The target was mRNA interferase MazF from Actinomycetes.

Target sequence: MTRSGGPPPQVLRGRIVAAVIDEELGEKYYLVVSNNRRNRRLDDFLAVRLTTSRKPDLDTIVTIDDPQSSWTGAVLCDDIVAIFKSEVTREEGALSPSTMSRVDQALRSALSL

Starting antibody Fv, numbered sequentially along each chain: VH: QVQLVQSGAEVKKPGSSVKVSCKASGYLSDDRAISWVRQAPGQGLEWIGGIPTGNGKANYNAKFQGRVTITVDKSTTTAYMELSSLRSEDTAVYFCARADLLKGPGSLDVWGQGTTVTVSS VL: DIQMTQSPSSLSASVGDRVTITCKASQSVYTKLAWYQQKPGKAPKFLIYAADNLASGVPDRFSGSGSGTDFTLTISSLQPEDFATYFCQQNYGSPLTFGQGTKLEIK

Predicted structure:
């Protein structure tokens, strides 16, 4: 999808944004996980953080291990946060559909759904 | 925006050591690293090693293993590279650069200004 | 070590030209390839990561392509400020390694 210059960032599920939500954490990468109807209508969206930190082997943590991916690390699907569109500093790429399927499973596990 | 500011030029004798500092403006998140890259006069770029700013084991190019120590002081947001047993072929500009680890350890998105190290008798 | 070989070593081109620089890895690095621009007396500037992703603030006349062992940097309409040396760098294996550089001279 083409990114528009000047208007607010387009926030779509499966896309990665850089954002600063806590000055002590600094700029981090977040995967958008809220549905696109909500993403269009509200000033915030729901996201989970990407990290390079080693984490326990939990079914709520998705390792990005596809060598064709432009992303590495892990997705913390048990740490869902709300992010305002105004906190986004950059729009980035996306995770693959197969990685997103693993994220979907991890989110269901995190929420017992 | 993070900026990296390095210590000043050094003139050293063979056999001595040099320690170059690299101070980051602002907070370095734990998904970043500081890498060191050198460039001899008229030459290309050579990776020396790097250290994650969050969890601090350095990695080194085997070419420099045993002569280089890379550290980070999180309280001052300053990385250091110390190269010992200097030879004339170590004459180069030494750069620090921030790596964006989620894009890979070689995604060097912010660079210091460089520190010229001259090794001569 | 993974060797990175750039072609050509140098080239001259005119403003407005389309310029292509290639980079070949001695083994597959998948898409883990970055490009840098370096002007004389300056630090390298990050241009492209993961073969084809433009870094923040880089003009869209720059583009990258390739995967595996063969990679290309393209400048679609050369500008006077694009005079520089360009380096590829593999981001897959340790140690990180750079191509030898391609010097682009503007006629």
């Amino acid at each position: 999808m083409t990114r528009s210059g000047g208007p607010p960032p387009q926030v779509l599920r499966g896309r990665i944004v850089a954002a600063v939500i806590d000055e002590e954490l600094g700029e981090k990468y977040y995967l958008v996980v809220s549905n696109n109807r909500r993403n269009r209508r509200l000033d915030d969206f729901l996201a989970v953080r990407l990290t390079t930190s080693r984490k326990p082997d939990l079914d709520t943590i998705v390792t990005i291990d596809d060598p064709q991916s432009s992303w590495t690390g892990a997705v913390l699907c048990d740490d869902i946060v709300a992010i305002f569109k105004s906190e986004v500093t950059r729009e980035e790429g996306a995770l693959s559909p197969s990685t997103m399927s693993r994220v979907d499973q991890a989110l269901r596990s995190a929420l017992s759904l | 925006q993070v900026q990296l500011v390095q210590s000043g030029a050094e003139v050293k004798k063979p056999g001595s050591s040099v320690k170059v500092s690299c101070k980051a403006s602002g907070y370095l998140s734990d998904d970043r690293a500081i890498s060191w890259v050198r460039q001899a006069p008229g030459q290309g770029l050579e990776w020396i090693g790097g250290i994650p700013t969050g969890n601090g084991k350095a990695n080194y190019n085997a070419k420099f293993q045993g002569r280089v120590t890379i550290t980070v002081d999180k309280s001052t947001t300053t990385a250091y590279m110390e190269l010992s047993s200097l030879r004339s072929e170590d004459t180069a500009v030494y750069f620090c650069a921030r790596a964006d680890l989620l894009k890979g350890p070689g995604s060097l998105d912010v660079w210091g200004q460089g520190t010229t190290v001259t090794v001569s008798s | 070590d993974i060797q990175m070989t750039q072609s050509p070593s140098s080239l001259s081109a005119s403003v407005g030209d389309r310029v292509t620089i290639t980079c070949k890895a001695s083994q597959s690095v998948y898409t883990k390839l970055a490009w840098y621009q370096q002007k004389p007396g300056k630090a390298p500037k990050f241009l492209i990561y993961a073969a084809d992703n433009l870094a923040s603030g880089v003009p869209d006349r720059f583009s990258g392509s390739g995967s595996g062992t063969d990679f290309t940097l393209t400048i679609s309409s050369l500008q006077p400020e694009d005079f520089a040396t360009y380096f590829c760098q593999q981001n897959y294996g340790s140690p990180l390694t750079f191509g030898q550089g391609t010097k682009l001279e503007i006629k």

All structures and binding outcomes here were predicted from modeled complexes, and none was measured.

## Round 1: Charge in CDR-H1

Heavy-chain Arg32→Glu reversed the charge of a residue that formed a salt bridge with target Glu27. The variant was predicted to bind worse, and the starting design remained the template. No reliable binding pose emerged, but repulsion between the glutamates was a plausible cause.

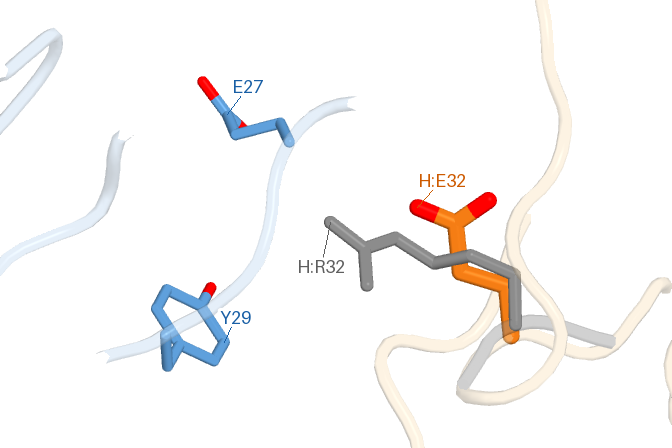
Heavy-chain Arg32→Glu near target Glu27 and Tyr29, with the old side chain gray, the new one orange and target residues blue. The close-ups each come from a single predicted structure, whose polar contacts are dashed; a bond that most other predictions lack is treated as absent in the text.

## Round 2: A glycine in CDR-H2

Heavy-chain Gly54→Arg added a long side chain where there had been no steady target contact. The calculation favored it, and it became the template.

The arginine hydrogen-bonded to target Thr51 and lay against Ser53, which probably outweighed its closeness to the target's positive Lys28 and Arg49. Elsewhere, heavy-chain Tyr27 traded contact with target Glu24 for a hydrogen bond to the Leu25 backbone.

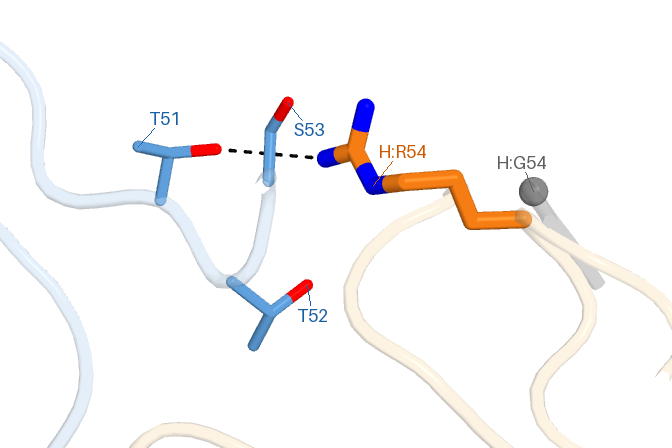
Heavy-chain Gly54→Arg beside target Thr51, Thr52 and Ser53.

## Round 3: Aromatic exchanges

Heavy-chain Leu102→Phe came with light-chain Lys32→Trp and Tyr49→Thr. The leucine, in CDR-H3, had nestled among target Tyr29, Leu50, Thr51, Thr52 and Trp71, its backbone hydrogen-bonded to Thr72. The lysine had touched target Pro67 and bonded to the Ser69 backbone, while the framework tyrosine had bonded to target Glu92.

This variant was expected to be a far weaker binder and was dropped. It could not be placed confidently, leaving both crowding and lost hydrogen bonds as possible causes.

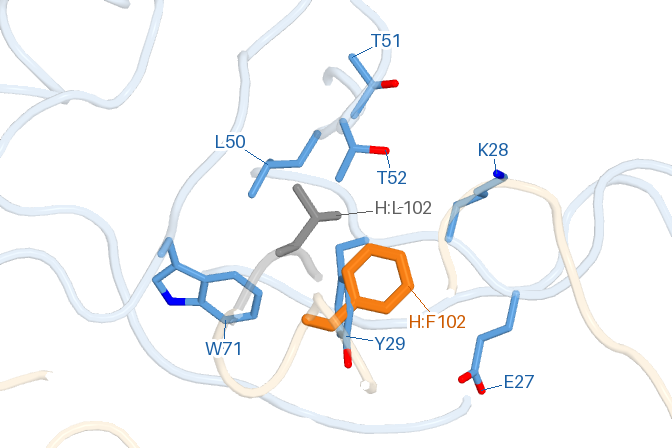
Heavy-chain Leu102→Phe, laid onto the template's pose, near target Tyr29, Leu50 and Trp71.

## Round 4: A threonine in CDR-L1

Light-chain Thr31→Lys replaced a residue hydrogen-bonded to the backbone of target Gln68. The mutation was disfavored by the calculation and was not kept. Lysine only grazed target Pro67 and Gln68, perhaps being too long to reproduce the bond, and heavy-chain Tyr27 lost its bond to target Leu25.

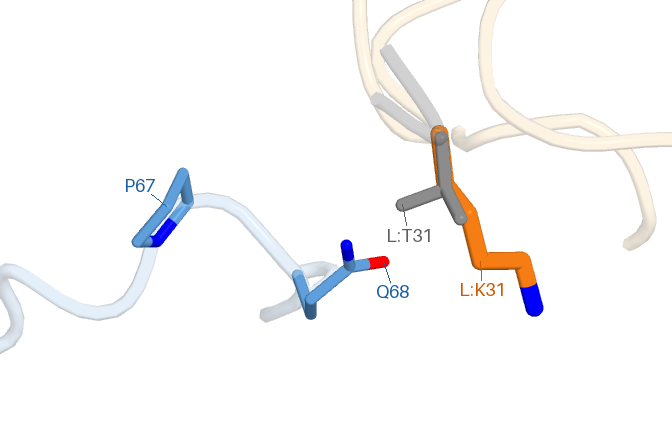
Light-chain Thr31→Lys beside target Pro67 and Gln68.

## Round 5: Charges on both chains

Heavy-chain Ser29→Asp and Arg54→Glu were combined with light-chain Thr31→Lys. The old residues had hydrogen-bonded to target Lys28, Thr51 and Gln68, respectively. The combination was predicted to bind worse, so the template stood.

The aspartate formed a salt bridge with target Lys28, but the glutamate merely brushed Ser53 and the new lysine found no steady partner. Heavy-chain Arg32 also lost its bridge to target Glu27. These losses apparently outweighed the new charge pair.

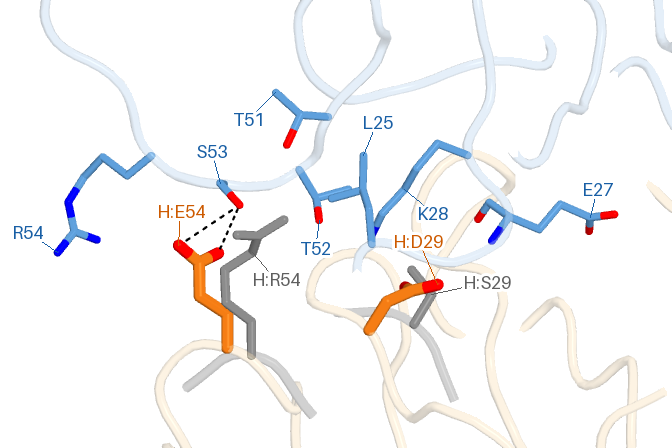
Heavy-chain Arg54→Glu and Ser29→Asp with target Lys28, Thr51 and Ser53.

## Round 6: Related side chains

The heavy chain received Ser29→Asn, Arg54→Lys and Leu102→Phe, at positions contacting target Lys28, Thr51 and the Tyr29/Trp71 pocket, respectively. The calculation disfavored the set, and it was discarded.

Phenylalanine kept the leucine's contacts, so the modeled pocket could hold a ring. Asparagine bonded to the target Glu27 backbone, and lysine to Ser53 instead of Thr51. Losing that Thr51 bond, along with heavy-chain Tyr27's hold on target Leu25, may have contributed.

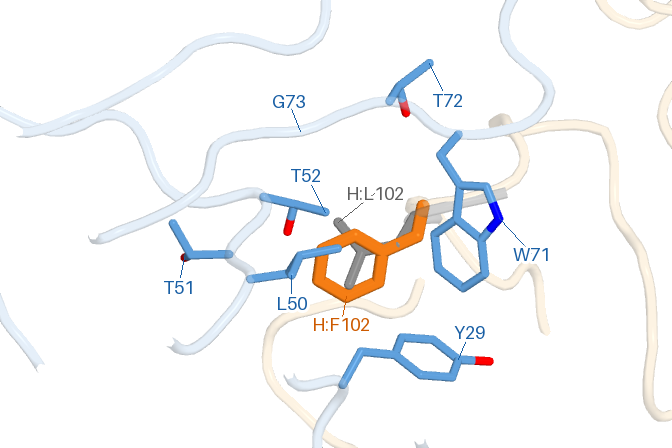
Heavy-chain Leu102→Phe among target Tyr29, Leu50, Trp71 and Thr72.

## Round 7: Polar substitutions

Heavy-chain Asp31→His and Leu102→Thr accompanied light-chain Lys32→Gln. The aspartate had formed a salt bridge with target Lys28 and hydrogen bonds with Thr52. The leucine had filled the pocket, and the lysine had bonded to target Ser69.

Predicted binding was far worse, and the template was retained. No dependable pose was found, though removing a charge pair while shrinking a hydrophobic anchor was probably costly.

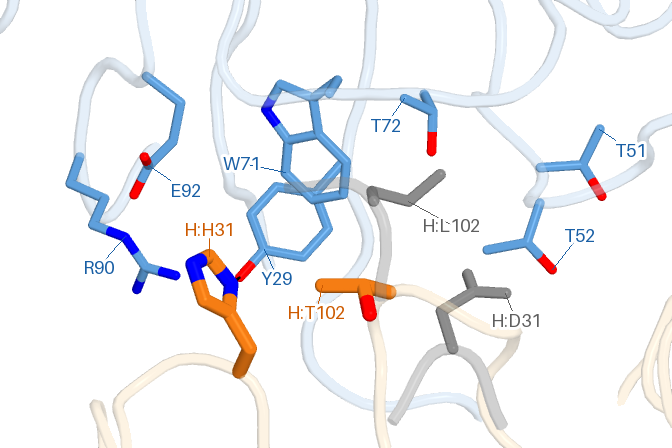
Heavy-chain Leu102→Thr and Asp31→His with target Tyr29, Thr52 and Trp71.

## Round 8: The base of CDR-H3

Heavy-chain Ala99→Ser added a hydroxyl to a residue with no steady target contact. The variant was expected to be a weaker binder and was set aside. Serine also stayed clear of the target. Heavy-chain Tyr27 lost its bond to target Leu25, but the contacts offered no direct explanation.

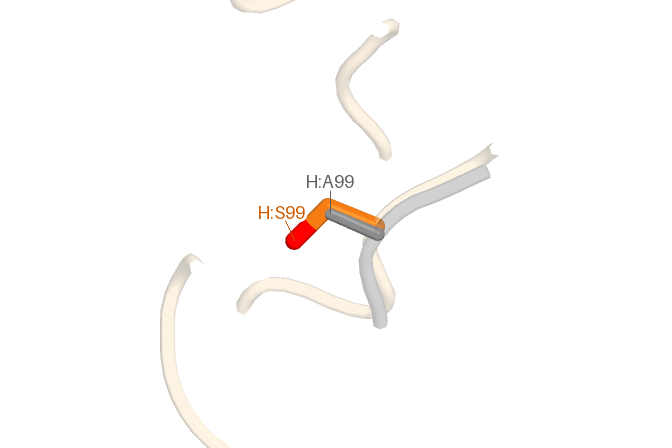
Heavy-chain Ala99→Ser, with no target residue close enough to draw.

## Round 9: A lysine in CDR-H3

Heavy-chain Lys103→Pro joined heavy-chain Ser29→Asp and light-chain Thr31→Lys. The old lysine had formed a salt bridge with target Glu92, bonded to Tyr29 and rested on Trp71. The serine and threonine had bonded to target Lys28 and Gln68. The calculation strongly disfavored this variant, which was dropped.

Proline touched target Tyr29 and Trp71 but could not supply lysine's polar interactions, and heavy-chain Arg54 lost its bond to target Thr51. The other two mutations had appeared in the milder setback of round 5, which cast suspicion on the proline without isolating it.

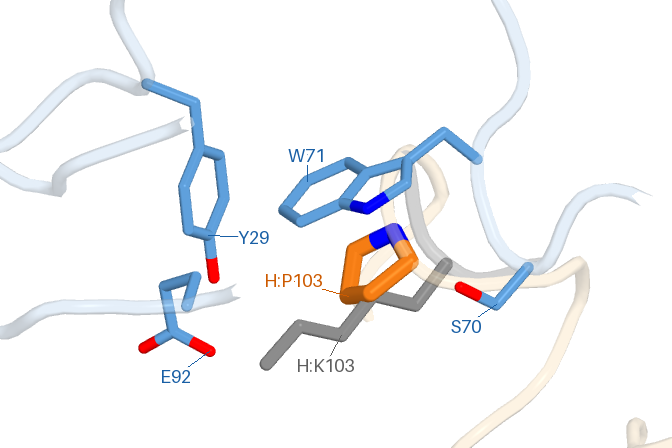
Heavy-chain Lys103→Pro with target Tyr29, Ser70, Trp71 and Glu92.

## Round 10: CDR-H1 and the pocket

The heavy-chain mutations were Tyr27→Phe, Asp30→Leu and Leu102→His. Tyrosine had lain against target Leu25 and Gly26, bonding to the Leu25 backbone. Aspartate had skimmed target Lys28 and Thr52, and leucine had occupied the pocket.

The variant was predicted to bind far worse and was not kept. Its pose was uncertain, but polar histidine may have suited the partly hydrophobic pocket poorly.

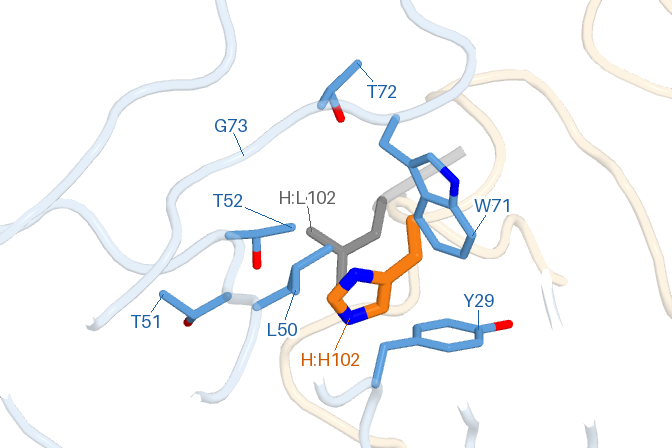
Heavy-chain Leu102→His, laid onto the template's pose, among target Tyr29, Leu50 and Trp71.

## Round 11: An aspartate in CDR-H3

Heavy-chain Asp100→Pro replaced a residue that touched and hydrogen-bonded to target Tyr29. This mutation alone was strongly disfavored by the calculation, leaving the template unchanged. No trustworthy pose resulted. Proline lacks the carboxylate and restricts the backbone, so it may have both removed the bond and distorted the loop.

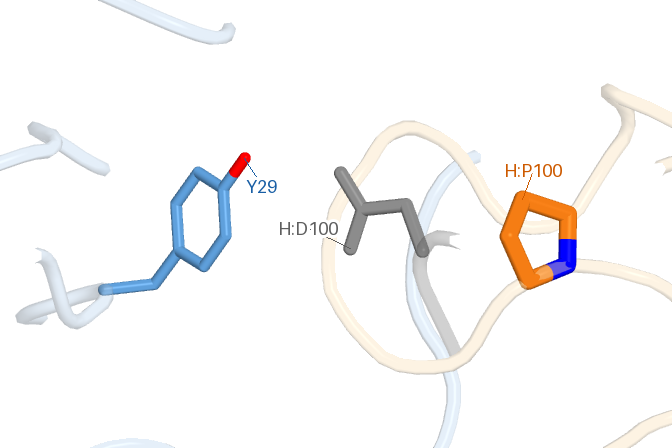
Heavy-chain Asp100→Pro beside target Tyr29.

## Round 12: Uncharged replacements

Heavy-chain Tyr27→Val, Arg32→Tyr and Asp100→Met were made together. Tyrosine had covered target Leu25 and Gly26, arginine had paired with Glu27 while lying near Arg90, and aspartate had bonded to Tyr29.

The result was expected to be a much weaker binder and was discarded. The model settled on no clear pose, although the outcome fitted the sensitivity of heavy-chain positions 32 and 100 in rounds 1 and 11.

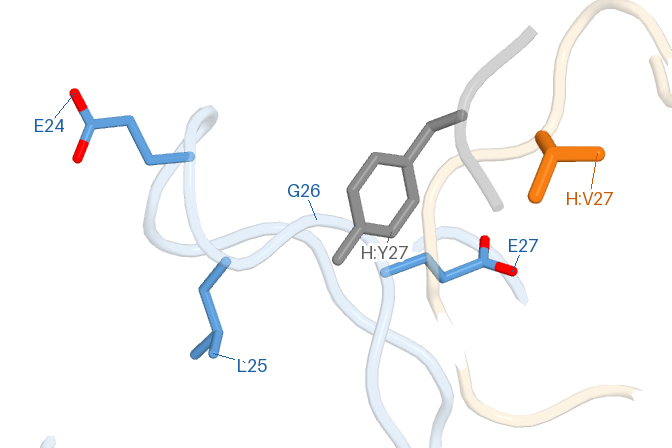
Heavy-chain Tyr27→Val near target Glu24, Leu25, Gly26 and Glu27.

## Round 13: A leucine isomer

Heavy-chain Leu102→Ile altered the pocket residue, while heavy-chain Pro52→Glu and light-chain Asn91→His changed positions without steady target contacts. This design was predicted to bind better and became the template.

Isoleucine kept the pocket contacts and the backbone pairing with target Thr72, and the other new residues stayed out of contact. Heavy-chain Gly104 gained a backbone bond with target Ser70, and heavy-chain Pro105 met Thr72. Light-chain Lys32 bonded to the target Pro67 backbone, while light-chain contacts with Gln68 were lost. CDR-H3 may have seated more snugly, but no single mutation could be credited.

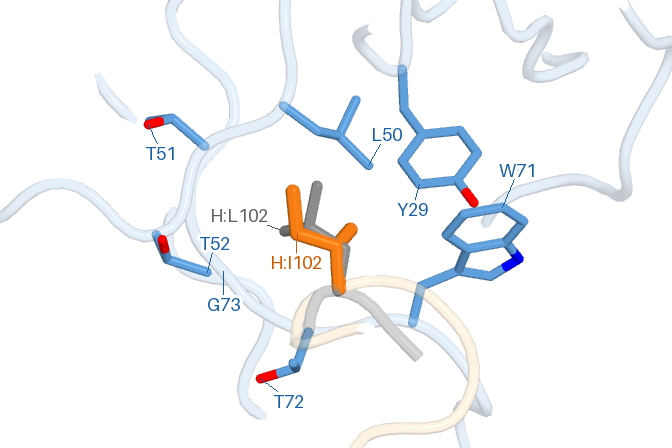
Heavy-chain Leu102→Ile among target Tyr29, Leu50, Trp71 and Thr72.

## Round 14: Around the pocket

Heavy-chain Asp30→Thr, Leu101→Glu and Pro105→Ile came next. Aspartate had grazed target Lys28 and Thr52, leucine had brushed Thr52 and Thr72, and proline had rested against Thr72.

The calculation strongly disfavored the set, so the template stayed. With no reliable pose, the cause was unclear, though a new charge or extra bulk might have disturbed CDR-H3.

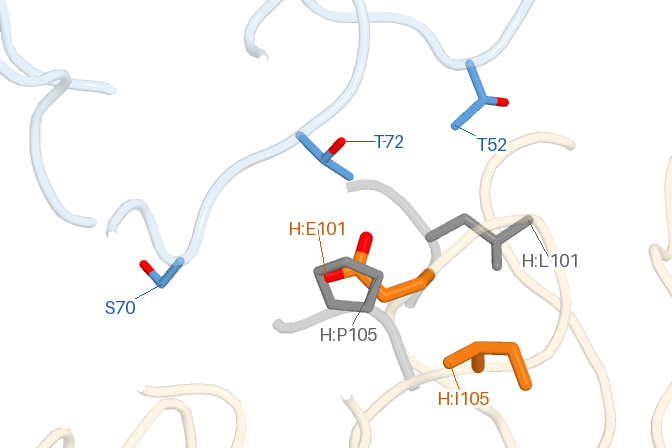
Heavy-chain Leu101→Glu and Pro105→Ile, laid onto the template's pose, near target Thr52, Ser70 and Thr72.

## Round 15: Peripheral positions

Heavy-chain Pro105→Ala trimmed the residue touching target Thr72. With it came heavy-chain Gly56→Asp and light-chain Val29→Ile, at sites lacking steady contacts. The variant was expected to be a stronger binder, and all three mutations entered the template.

Alanine only skimmed target Ser70 and Thr72, the other new residues found no partners, and heavy-chain Arg54 lay near target Arg49 again. These contacts did not explain the gain.

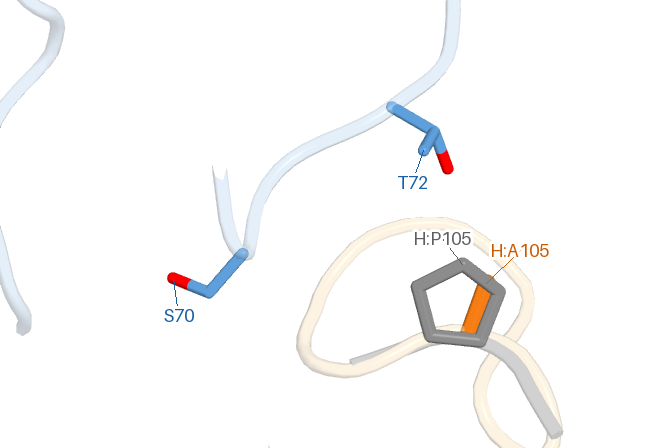
Heavy-chain Pro105→Ala beside target Ser70 and Thr72.

## Round 16: CDR-H1 and position 101

The heavy chain received Tyr27→Arg, Asp31→Asn and Leu101→Ile. Tyrosine had covered target Leu25 and Gly26, aspartate had engaged Lys28 and Thr52, and the leucine backbone had bonded to Thr72. Predicted to bind far worse, the variant was dropped.

Arginine reached the target Glu23 backbone, and isoleucine kept the Thr72 bond. Asparagine, however, retained neither the salt bridge nor the Thr52 bonds, and heavy-chain Arg54 lost its bond to target Thr51. Disruption of this polar network was a likely cause.

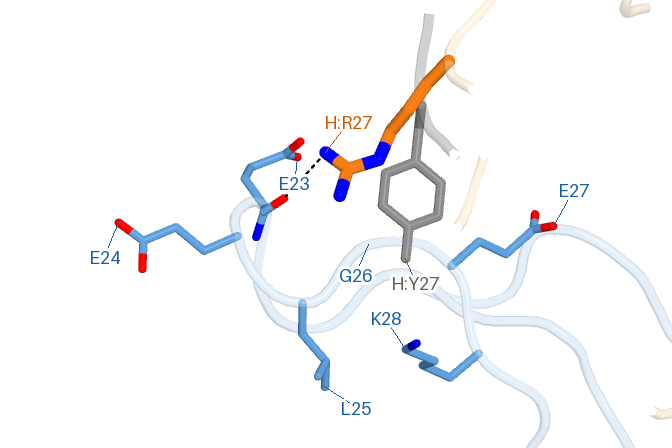
Heavy-chain Tyr27→Arg near target Glu23, Leu25 and Gly26.

## Round 17: CDR-H1 and position 104

Heavy-chain Tyr27→Leu, Asp31→Asn and Gly104→Asn changed the same CDR-H1 positions, plus the glycine whose backbone paired with target Ser70. The set was strongly disfavored by the calculation and was not adopted.

The Ser70 pairing survived, but leucine lost touch with the target and heavy-chain Asn31 scarcely reached target Lys28 and Thr52. Although heavy-chain Asp30 took over the Lys28 salt bridge, the bonds to target Thr51 and Thr52 disappeared again, suggesting that charge pairing alone was insufficient.

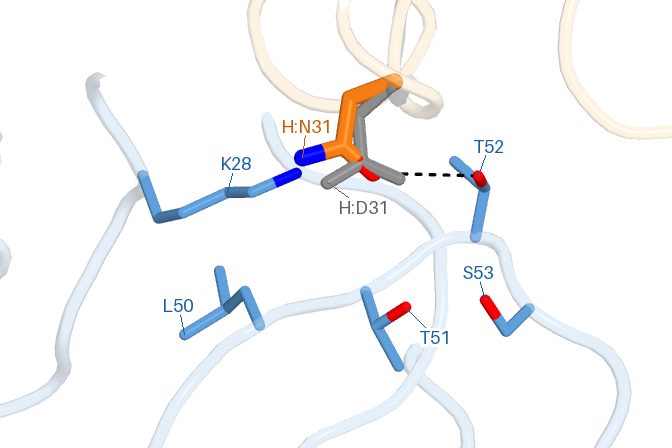
Heavy-chain Asp31→Asn with target Lys28, Thr51 and Thr52.

## The resulting design

The best design came from round 15 and was predicted to bind far better than the start. It carried heavy-chain Pro52→Glu, Gly54→Arg, Gly56→Asp, Leu102→Ile and Pro105→Ala, with light-chain Val29→Ile and Asn91→His.

Final sequence: VH: QVQLVQSGAEVKKPGSSVKVSCKASGYLSDDRAISWVRQAPGQGLEWIGGIETRNDKANYNAKFQGRVTITVDKSTTTAYMELSSLRSEDTAVYFCARADLIKGAGSLDVWGQGTTVTVSS VL: DIQMTQSPSSLSASVGDRVTITCKASQSIYTKLAWYQQKPGKAPKFLIYAADNLASGVPDRFSGSGSGTDFTLTISSLQPEDFATYFCQQHYGSPLTFGQGTKLEIK

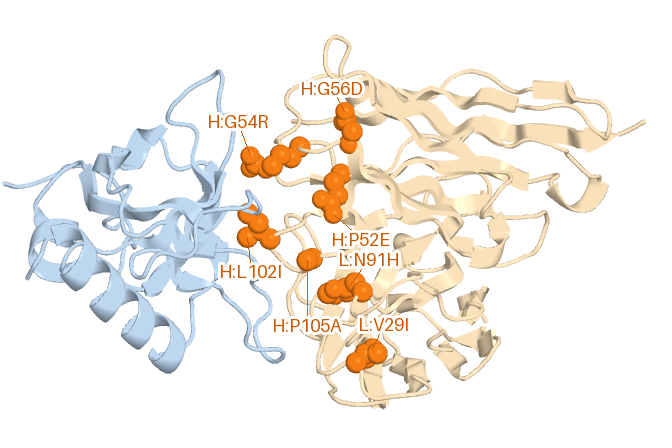
The final complex, with the target pale blue, the binder pale orange and side chains differing from the start as orange spheres.

## What the target wanted

In heavy-chain CDR-H3, the predictions favored a branched hydrophobic residue, isoleucine or leucine, at 102 among target Tyr29, Leu50 and Trp71. Around it, heavy-chain Asp100 bonded to target Tyr29, heavy-chain Lys103 paired with target Glu92, and the loop backbone bonded to target Ser70 and Thr72.

Elsewhere on the heavy chain, they favored aspartate at 31 for target Lys28 and Thr52, tyrosine at 27 over Leu25 and Gly26, and arginine at 54 reaching Thr51 and Ser53. That arginine was the only gain traced to a single mutation. Light-chain Tyr30, Lys32 and Ala50 supported the interface along the target loop from Pro67 to Ser70.

Individually, the predictions argued against heavy-chain Glu32, Ser99 and especially Pro100, and against light-chain Lys31. Replacing heavy-chain Tyr27, Asp31 or Lys103, or making heavy-chain position 102 polar, accompanied large predicted losses, although those mutations were tested only in combinations.